Scientist: The target is a DUF2249 domain-containing protein from Actinomycetes: MTLYDPHAAADTDEFDVRKIPKSQRHPMIFARFDELAAGESFVLVNSHDPIHLREEFARDRPGTYDWRYLQGSTSDRLWRIRIVRITEP

The starting binder is a nanobody, numbered sequentially along its chain: EVQLVESGGGLVQPGGSLRLSCAASDYSFSDLSLGWYRQAPGKGREFVAAISRYGYPAYADSVKGRFTISRDNSKNTVYLQMNSLRAEDTAVYYCAARGGRLGNYRYWGQGTQVTVSS

In silico complex, binder last:
């Protein structure tokens, strides 16, 4: 199975929200998630562990996603999470 | 590539309504995710609304309940219905489109001015 392309994921599927005003981040992240077909994903890049966003996903999109921490460093202010759509939209 | 042309902007009083349209070229419109951004003088471009290729809408908190995004694939057009307009909604509104599951927004319109003033 080669549905995931590590080069494409490393180069093109990151969604970096660190320069987006905090009030706009969550709606834009959900817009990005809602574009995904089953098996597709993106990598969220944030300066902090996005705990409230994770809670929103559990509340508003239950059973539709997988949440995979790829990197998390408070000291480097860098958190990378792969969010995978696991159900058909 | 894909061309996006916004229309429907204008001058409106607070509390008023406008409907923006964004017509896309005859590329595969149904595969595009579409959105609206806006830029007020002296400010950065901010997210307003998006509608996925599957029809799921998303809204910035500042416009929820007042704005509605929709799409008509038969006309290659996305719409933004703006109700209960306020002075802070004054901006140039840009249509944007994304293709593919991994694409950034690749296409931008040239913008349409919305001015909310008494």
């Amino acid at each position: 199975m080669t549905l995931y392309d590590p080069h494409a994921a490393a180069d093109t599927d990151e969604f970096d929200v660190r320069k987006i005003p905090k009030s706009q981040r969550h709606p834009m992240i959900f817009a990005r998630f809602d574009e995904l077909a089953a098996g597709e994903s993106f990598v969220l890049v944030n300066s902090h562990d996005p705990i409230h966003l994770r809670e929103e996903f559990a509340r508003d999109r239950p059973g539709t996603y997988d949440w995979r921490y790829l990197q998390g460093s408070t000291s480097d202010r860098l958190w990378r999470i792969r969010i995978v759509r696991i159900t058909e939209p | 590539e894909v061309q996006l042309v916004e229309s429907g902007g204008g001058l409106v009083q607070p509390g008023g309504s406008l409907r923006l349209s964004c017509a896309a070229s005859d590329y595969s419109f149904s595969d595009l995710s579409l959105g609206w951004y806006r830029q007020a003088p002296g400010k950065g471009r901010e997210f307003v609304a998006a509608i996925s290729r599957y029809g799921y809408p998303a809204y910035a908190d500042s416009v929820k309940g007042r704005f509605t995004i929709s799409r008509d694939n038969s006309k290659n057009t996305v719409y933004l219905q703006m109700n209960s307009l306020r002075a802070e909604d004054t901006a140039v509104y840009y249509c944007a489109a994304r293709g593919g599951r991994l694409g950034n927004y690749r296409y931008w319109g040239q913008g349409t001015q919305v001015t909310v003033s008494s």

Colleague: Every structure and binding outcome here is a computed prediction, and nothing is measured.

Scientist: What does R98Y do in the binder's CDR3?

Colleague: The predicted effect is negative, so the starting design remains the reference. The arginine forms a salt bridge with target E35 and rests against target R32, despite their like charges. With tyrosine, the binder has no reliable placement, plausibly because the charge pairing with E35 is gone.

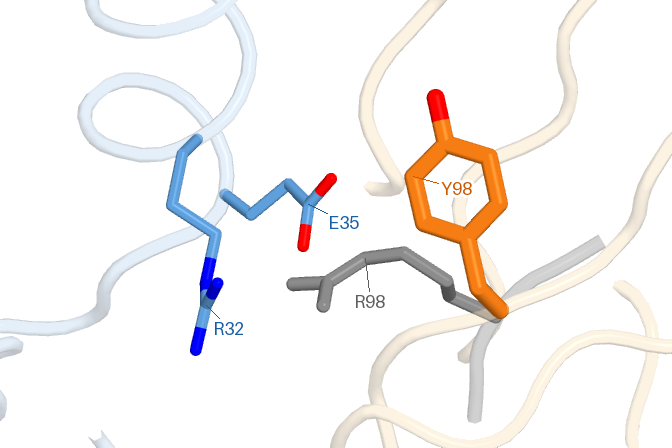
R98Y overlaid on the reference pose near target R32 and E35, with the old side chain gray, the new one orange and target residues blue. Each close-up shows one of several predicted models, with close polar atoms joined by dashes; the discussion ignores those that don't recur across predictions.

Scientist: And A50L, in CDR2?

Colleague: Its predicted effect is negative. The alanine only grazes target A31, on a helix, and the leucine candidate finds no convincing docking position. There may be too little room for a larger side chain.

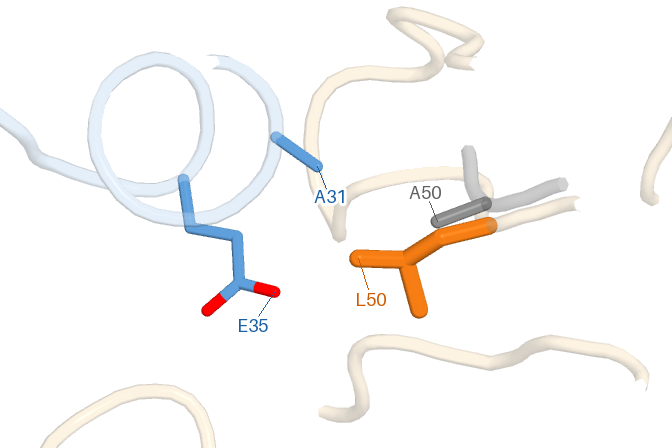
A50L with target A31 and E35.

Scientist: How does Y54L fare, further along CDR2?

Colleague: It comes out negative in the prediction. The tyrosine lies against target E35, A37 and P89, whereas with leucine the binder's position is uncertain. Leucine may be unable to replace the broad, flat ring across that patch.

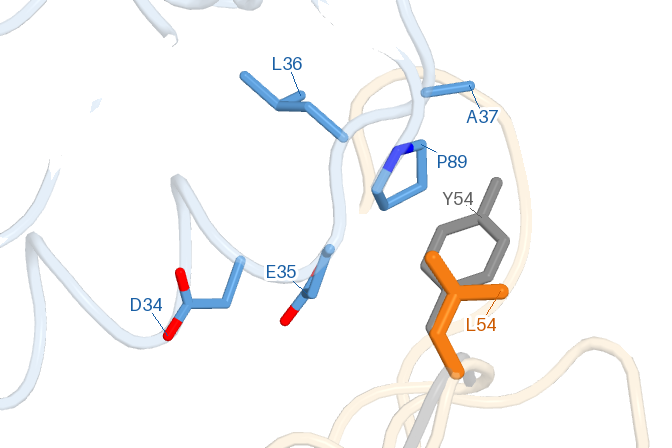
Y54L overlaid on the reference pose near target E35, A37 and P89.

Scientist: What about Y54W?

Colleague: That also has a negative predicted effect. Tryptophan offers a ring for the same patch, yet no dependable complex emerges. Aromatic character alone seems insufficient, so tyrosine's size or hydroxyl may matter.

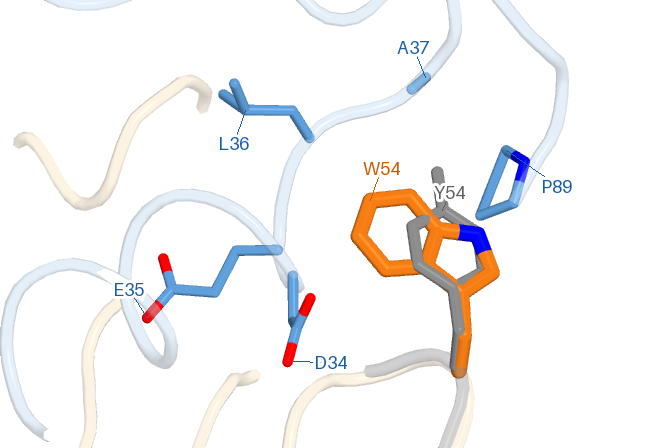
Y54W overlaid on the reference pose near target E35, A37 and P89.

Scientist: What happens with S33Q/S52V, in CDR1 and CDR2?

Colleague: The pair's predicted effect is negative. Both serines touch target E35, and binder S52 hydrogen-bonds to the backbone of target D34. Valine removes that hydroxyl and glutamine adds bulk, but the candidate cannot be placed reliably, and either could be responsible.

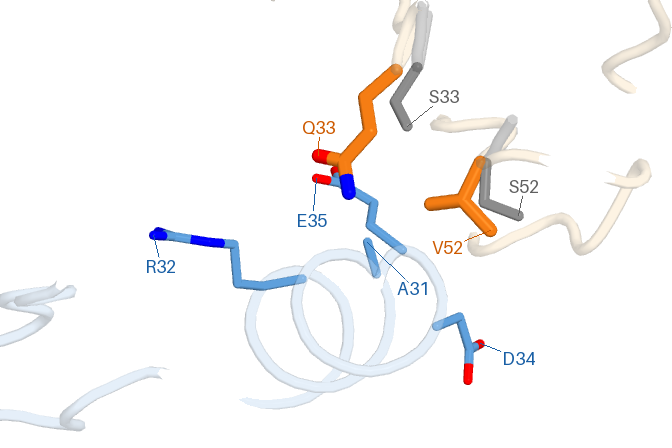
S33Q/S52V overlaid on the reference pose near target D34 and E35.

Scientist: And Y54P/R98K?

Colleague: The prediction is negative, with no clear binding arrangement. Proline removes the ring beside target E35 and P89 and constrains CDR2. Lysine keeps the charge that pairs with E35 but lacks arginine's forked hydrogen-bonding group. Their effects cannot be separated.

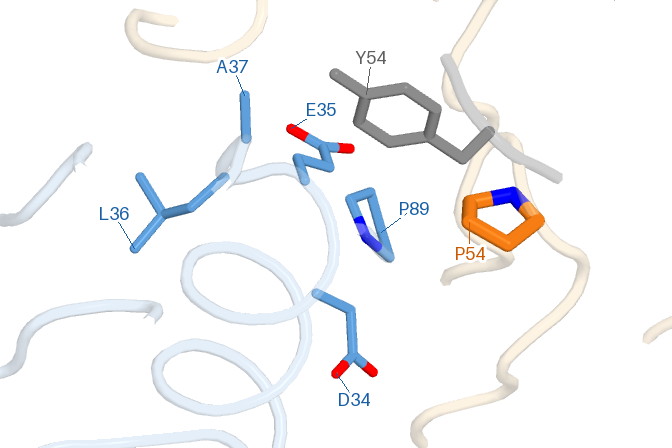
Y54P with target E35, A37 and P89.

Scientist: How about S33D/R98N?

Colleague: Together they have a negative predicted effect. Both original residues contact target E35. The candidate puts an acid near that glutamate and removes its salt-bridge partner, so unfavorable electrostatics is a reasonable guess, though there is no trustworthy pose to inspect.

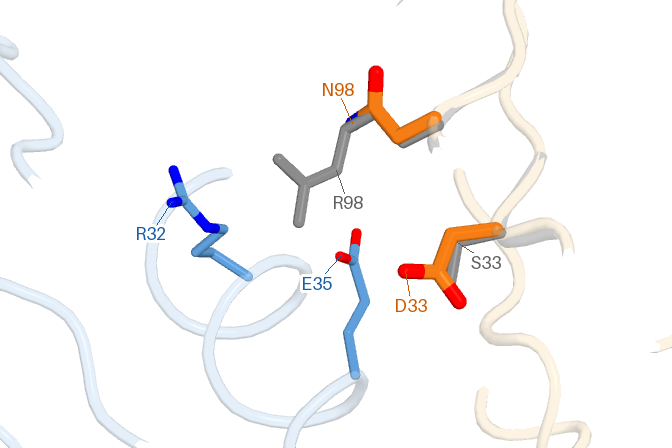
S33D/R98N overlaid on the reference pose near target R32 and E35.

Scientist: What does S33G do alone?

Colleague: The predicted effect is strongly positive, and this candidate becomes the reference. Serine sits against target E35, while glycine hardly reaches it. Elsewhere, binder R53 gains a backbone hydrogen bond to E35, binder L102 meets target L36, and binder N104 hydrogen-bonds to target R32. Removing the side chain may let the surrounding loops settle around the helix.

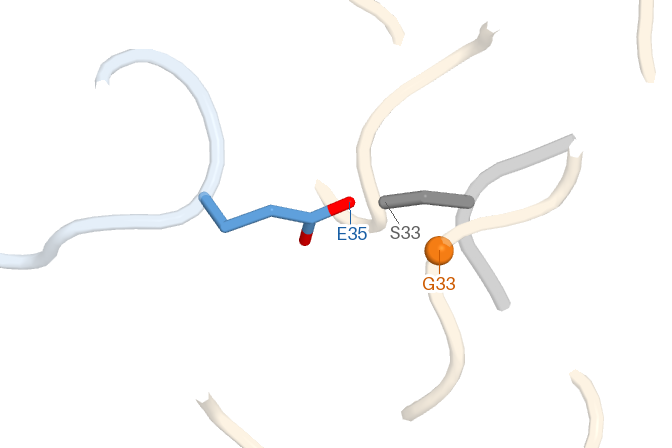
S33G with target E35.

Scientist: From there, what about A50G/P57F in CDR2?

Colleague: Its predicted effect is strongly negative. Binder A50 and P57 lightly brush target A31 and D34, respectively. Glycine has no lasting contact, while F57 makes a backbone hydrogen bond to target R61. The binder shifts, bringing its framework E46 against target Q24 and its F47 against A31. These new contacts apparently fail to compensate for the altered fit.

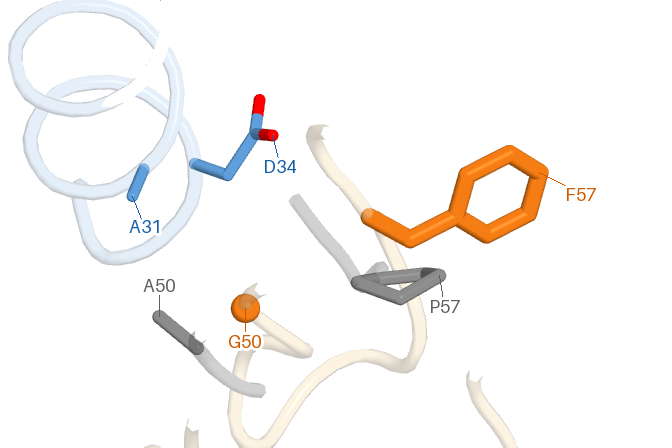
A50G/P57F with target A31 and D34.

Scientist: And Y59N/R98F?

Colleague: A large negative effect is predicted, and the docking becomes uncertain. Binder Y59, in CDR2, only skims target P27, whereas binder R98 pairs with target E35. Losing that salt bridge would fit the R98Y result, although Y59N may contribute.

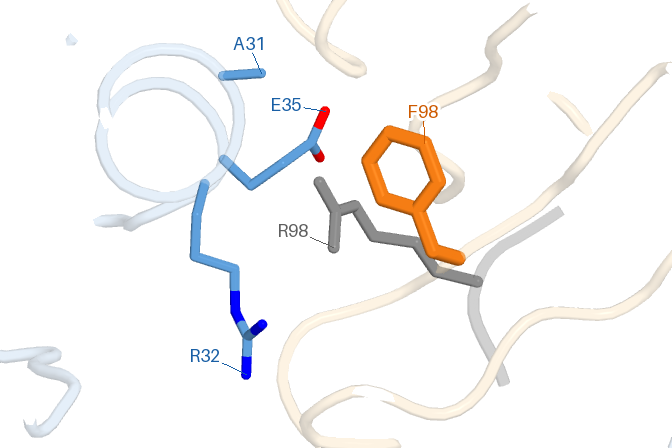
R98F with target A31, R32 and E35.

Scientist: What comes of L102P/Y105H, both in CDR3?

Colleague: The prediction is strongly negative. Proline keeps leucine's contact with target L36 but loses its backbone hydrogen bond to target R32, and binder N104 loses its bond to R32 too. Proline's rigid backbone, which lacks an amide hydrogen, could explain this. Binder position 105 has no stable target contact either way, but an indirect effect remains possible.

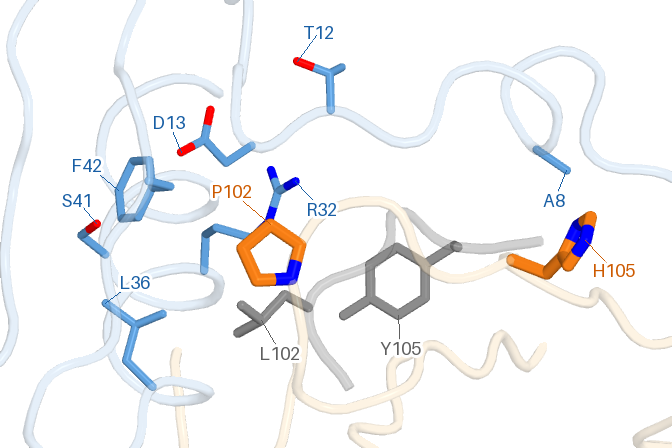
L102P/Y105H with target D13, R32 and L36.

Scientist: How does Y56R fare in CDR2?

Colleague: It has a positive predicted effect and joins S33G in the reference. Tyrosine touches target D34 and P89, while arginine lies against D34 and target R61, close to a like charge. Binder R98 gains a hydrogen bond to the backbone of target A31 but loses its packing against target E35, and binder L102 moves from target L36 to T12 and D13. The acidic D34 may suit arginine, although no salt bridge appears.

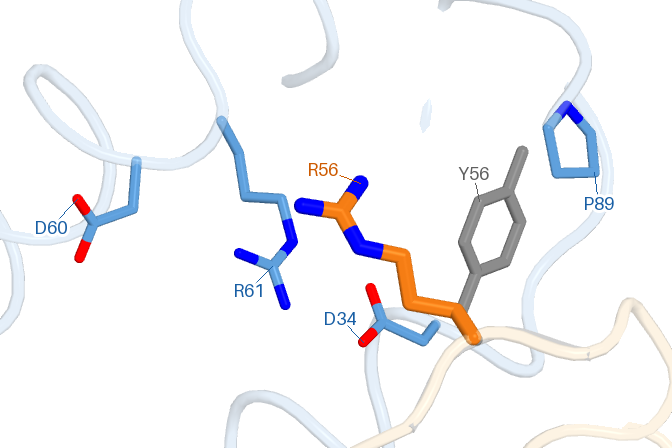
Y56R with target D34, D60, R61 and P89.

Scientist: What about G33Y/Y107D?

Colleague: The predicted effect is strongly negative, leaving no credible placement. Binder G33 scarcely meets target E35, and binder Y107, in CDR3, has no persistent target contact. Crowding at position 33 would agree with the other substitutions there, but Y107D could also disturb its own loop.

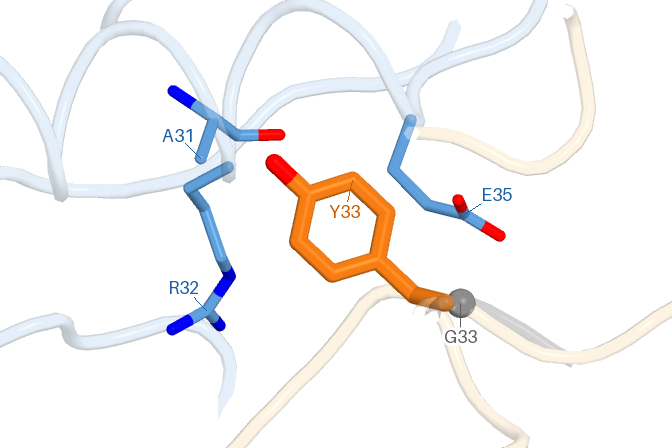
G33Y with target A31, R32 and E35.

Scientist: And Y54G/R56Y?

Colleague: That is strongly negative in the prediction. Binder Y54 contacts target E35 and P89, and binder R56 contacts target D34 and R61, but the candidate has no settled pose. Since R56Y merely restores the tyrosine of the S33G design, which does dock, the missing ring at position 54 is the likely cause.

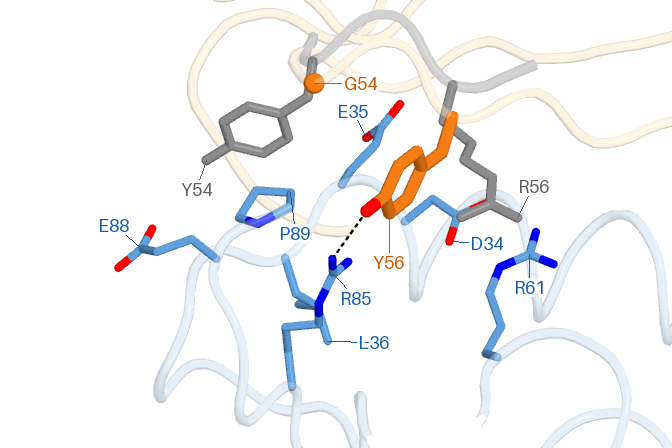
Y54G/R56Y with target D34, E35, R61 and P89.

Scientist: What does R53N/Y107Q do?

Colleague: It has a large negative predicted effect. Binder R53, in CDR2, makes backbone-mediated hydrogen bonds with target E35 and a salt bridge with target E40, on a strand. Binder Y107 has no regular partner on the target. The candidate's placement is unresolved, perhaps because asparagine is short and neutral, though this pair does not isolate it.

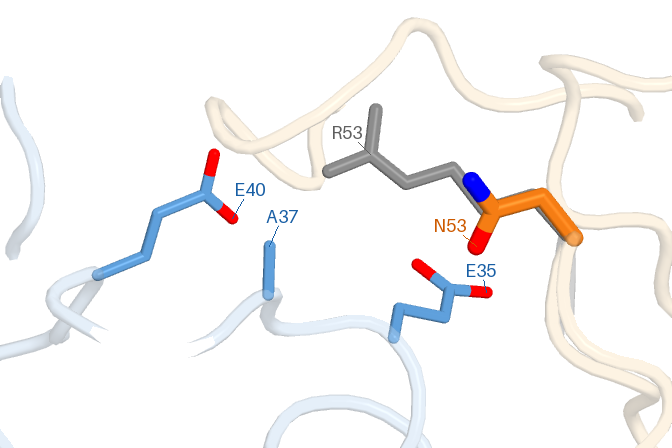
R53N with target E35, A37 and E40.

Scientist: And R53F by itself?

Colleague: Again the predicted effect is strongly negative, with no reliable complex. Phenylalanine supplies bulk but cannot pair with target E40 or donate a side-chain hydrogen bond to target E35. Both replacements suggest that this position needs arginine's charge and polar reach.

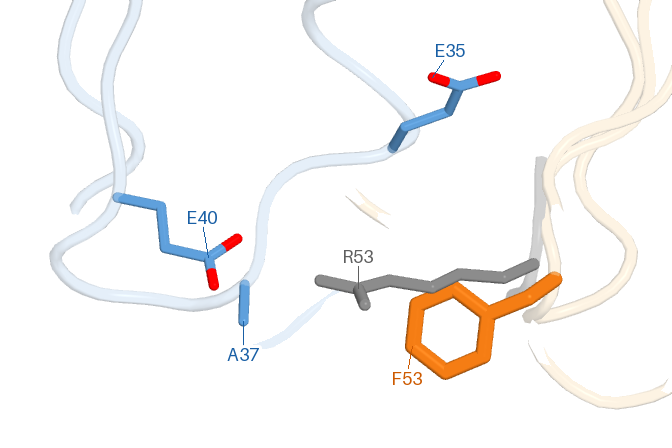
R53F with target E35, A37 and E40.

Scientist: How about L102N?

Colleague: The predicted effect is about neutral, and the reference keeps leucine. Packing against target T12 and D13 gives way to a hydrogen bond with target D11, in a loop. One interaction seems to offset the other, so this position need not be hydrophobic.

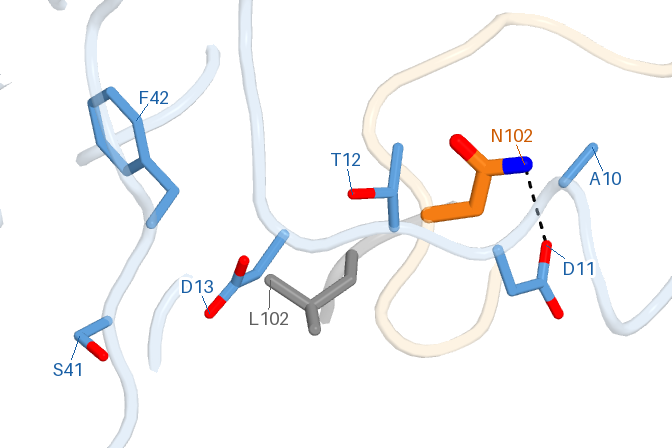
L102N with target D11, T12 and D13.

Scientist: What happens with I51R, in CDR2?

Colleague: The prediction is strongly negative. Isoleucine makes only glancing contact with target E35, so the contacts do not explain why the arginine candidate lacks a dependable pose. A charge here might disrupt the nanobody's own packing.

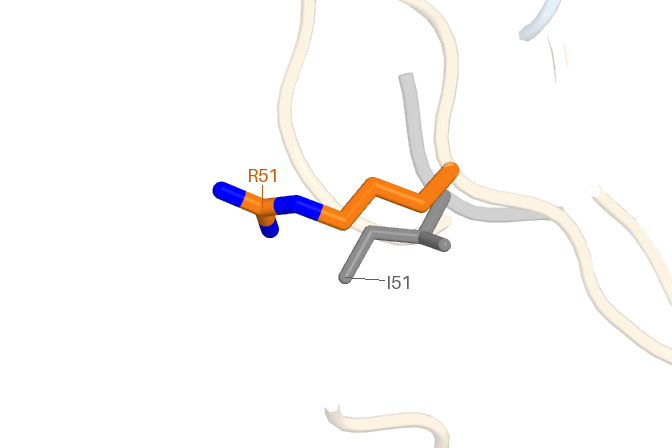
I51R overlaid on the reference pose, with no target residue near enough to draw.

Scientist: And A58V/Y105F, in CDR2 and CDR3?

Colleague: Their predicted effect is positive, and both enter the reference. Alanine touches target A31, while valine also reaches target F30. Neither residue at binder position 105 consistently meets the target. The pose shifts: binder R98 regains packing against target E35 but loses its bond to A31, binder L102 returns to target L36, and binder S52 loses its bond to target D34 and its contact with E35. Extra hydrophobic contact from valine is a plausible reason, but neither substitution is tested alone.

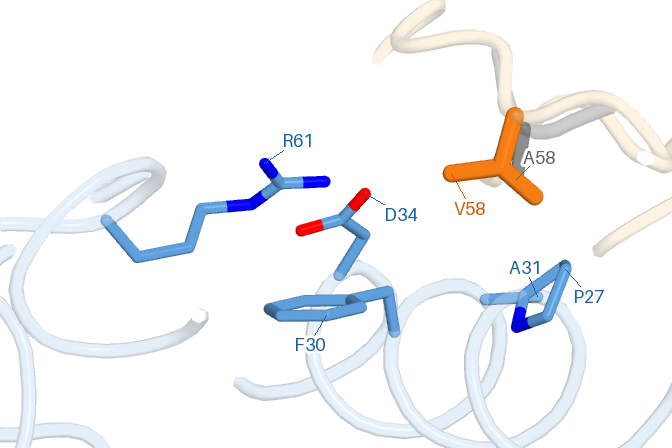
A58V with target P27, F30 and A31.

Scientist: Which design is best overall?

Colleague: The one carrying S33G/Y56R/A58V/Y105F. Relative to the start, the predicted effect is strongly positive, and the interface is modelled with confidence. Its sequence is: EVQLVESGGGLVQPGGSLRLSCAASDYSFSDLGLGWYRQAPGKGREFVAAISRYGRPVYADSVKGRFTISRDNSKNTVYLQMNSLRAEDTAVYYCAARGGRLGNFRYWGQGTQVTVSS

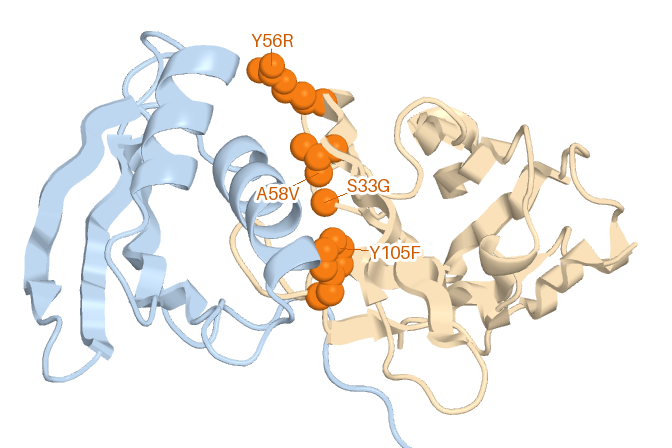
The final complex, with the target pale blue, the binder pale orange and side chains that differ from the start as orange spheres.

Scientist: So what does this target want from a binder?

Colleague: The predictions favor arginines facing its acids: binder R98 with target E35, binder R53 and R101 with target E40, and binder R106 with target D11. Substitutions support the roles of R53 and R98, while the others rest on modelled contacts alone.

Along the target's helical face, they favor a close fit. Binder F47 covers target P27 and M28, and binder Y54 lies against target E35 and P89. Glycine is preferred at binder position 33 and arginine at 56. Valine at 58 suits target F30 and A31, with the caveat that it arrives alongside Y105F. In CDR3, the backbone of L102 and the polar N104 hold target R32, although asparagine is tolerated at 102.

The predictions argue against neutralizing binder R53 or R98, replacing Y54, or introducing leucine at 50 or arginine at 51. On the less direct evidence of paired substitutions, they also disfavor bulk at binder position 33 and proline at 102.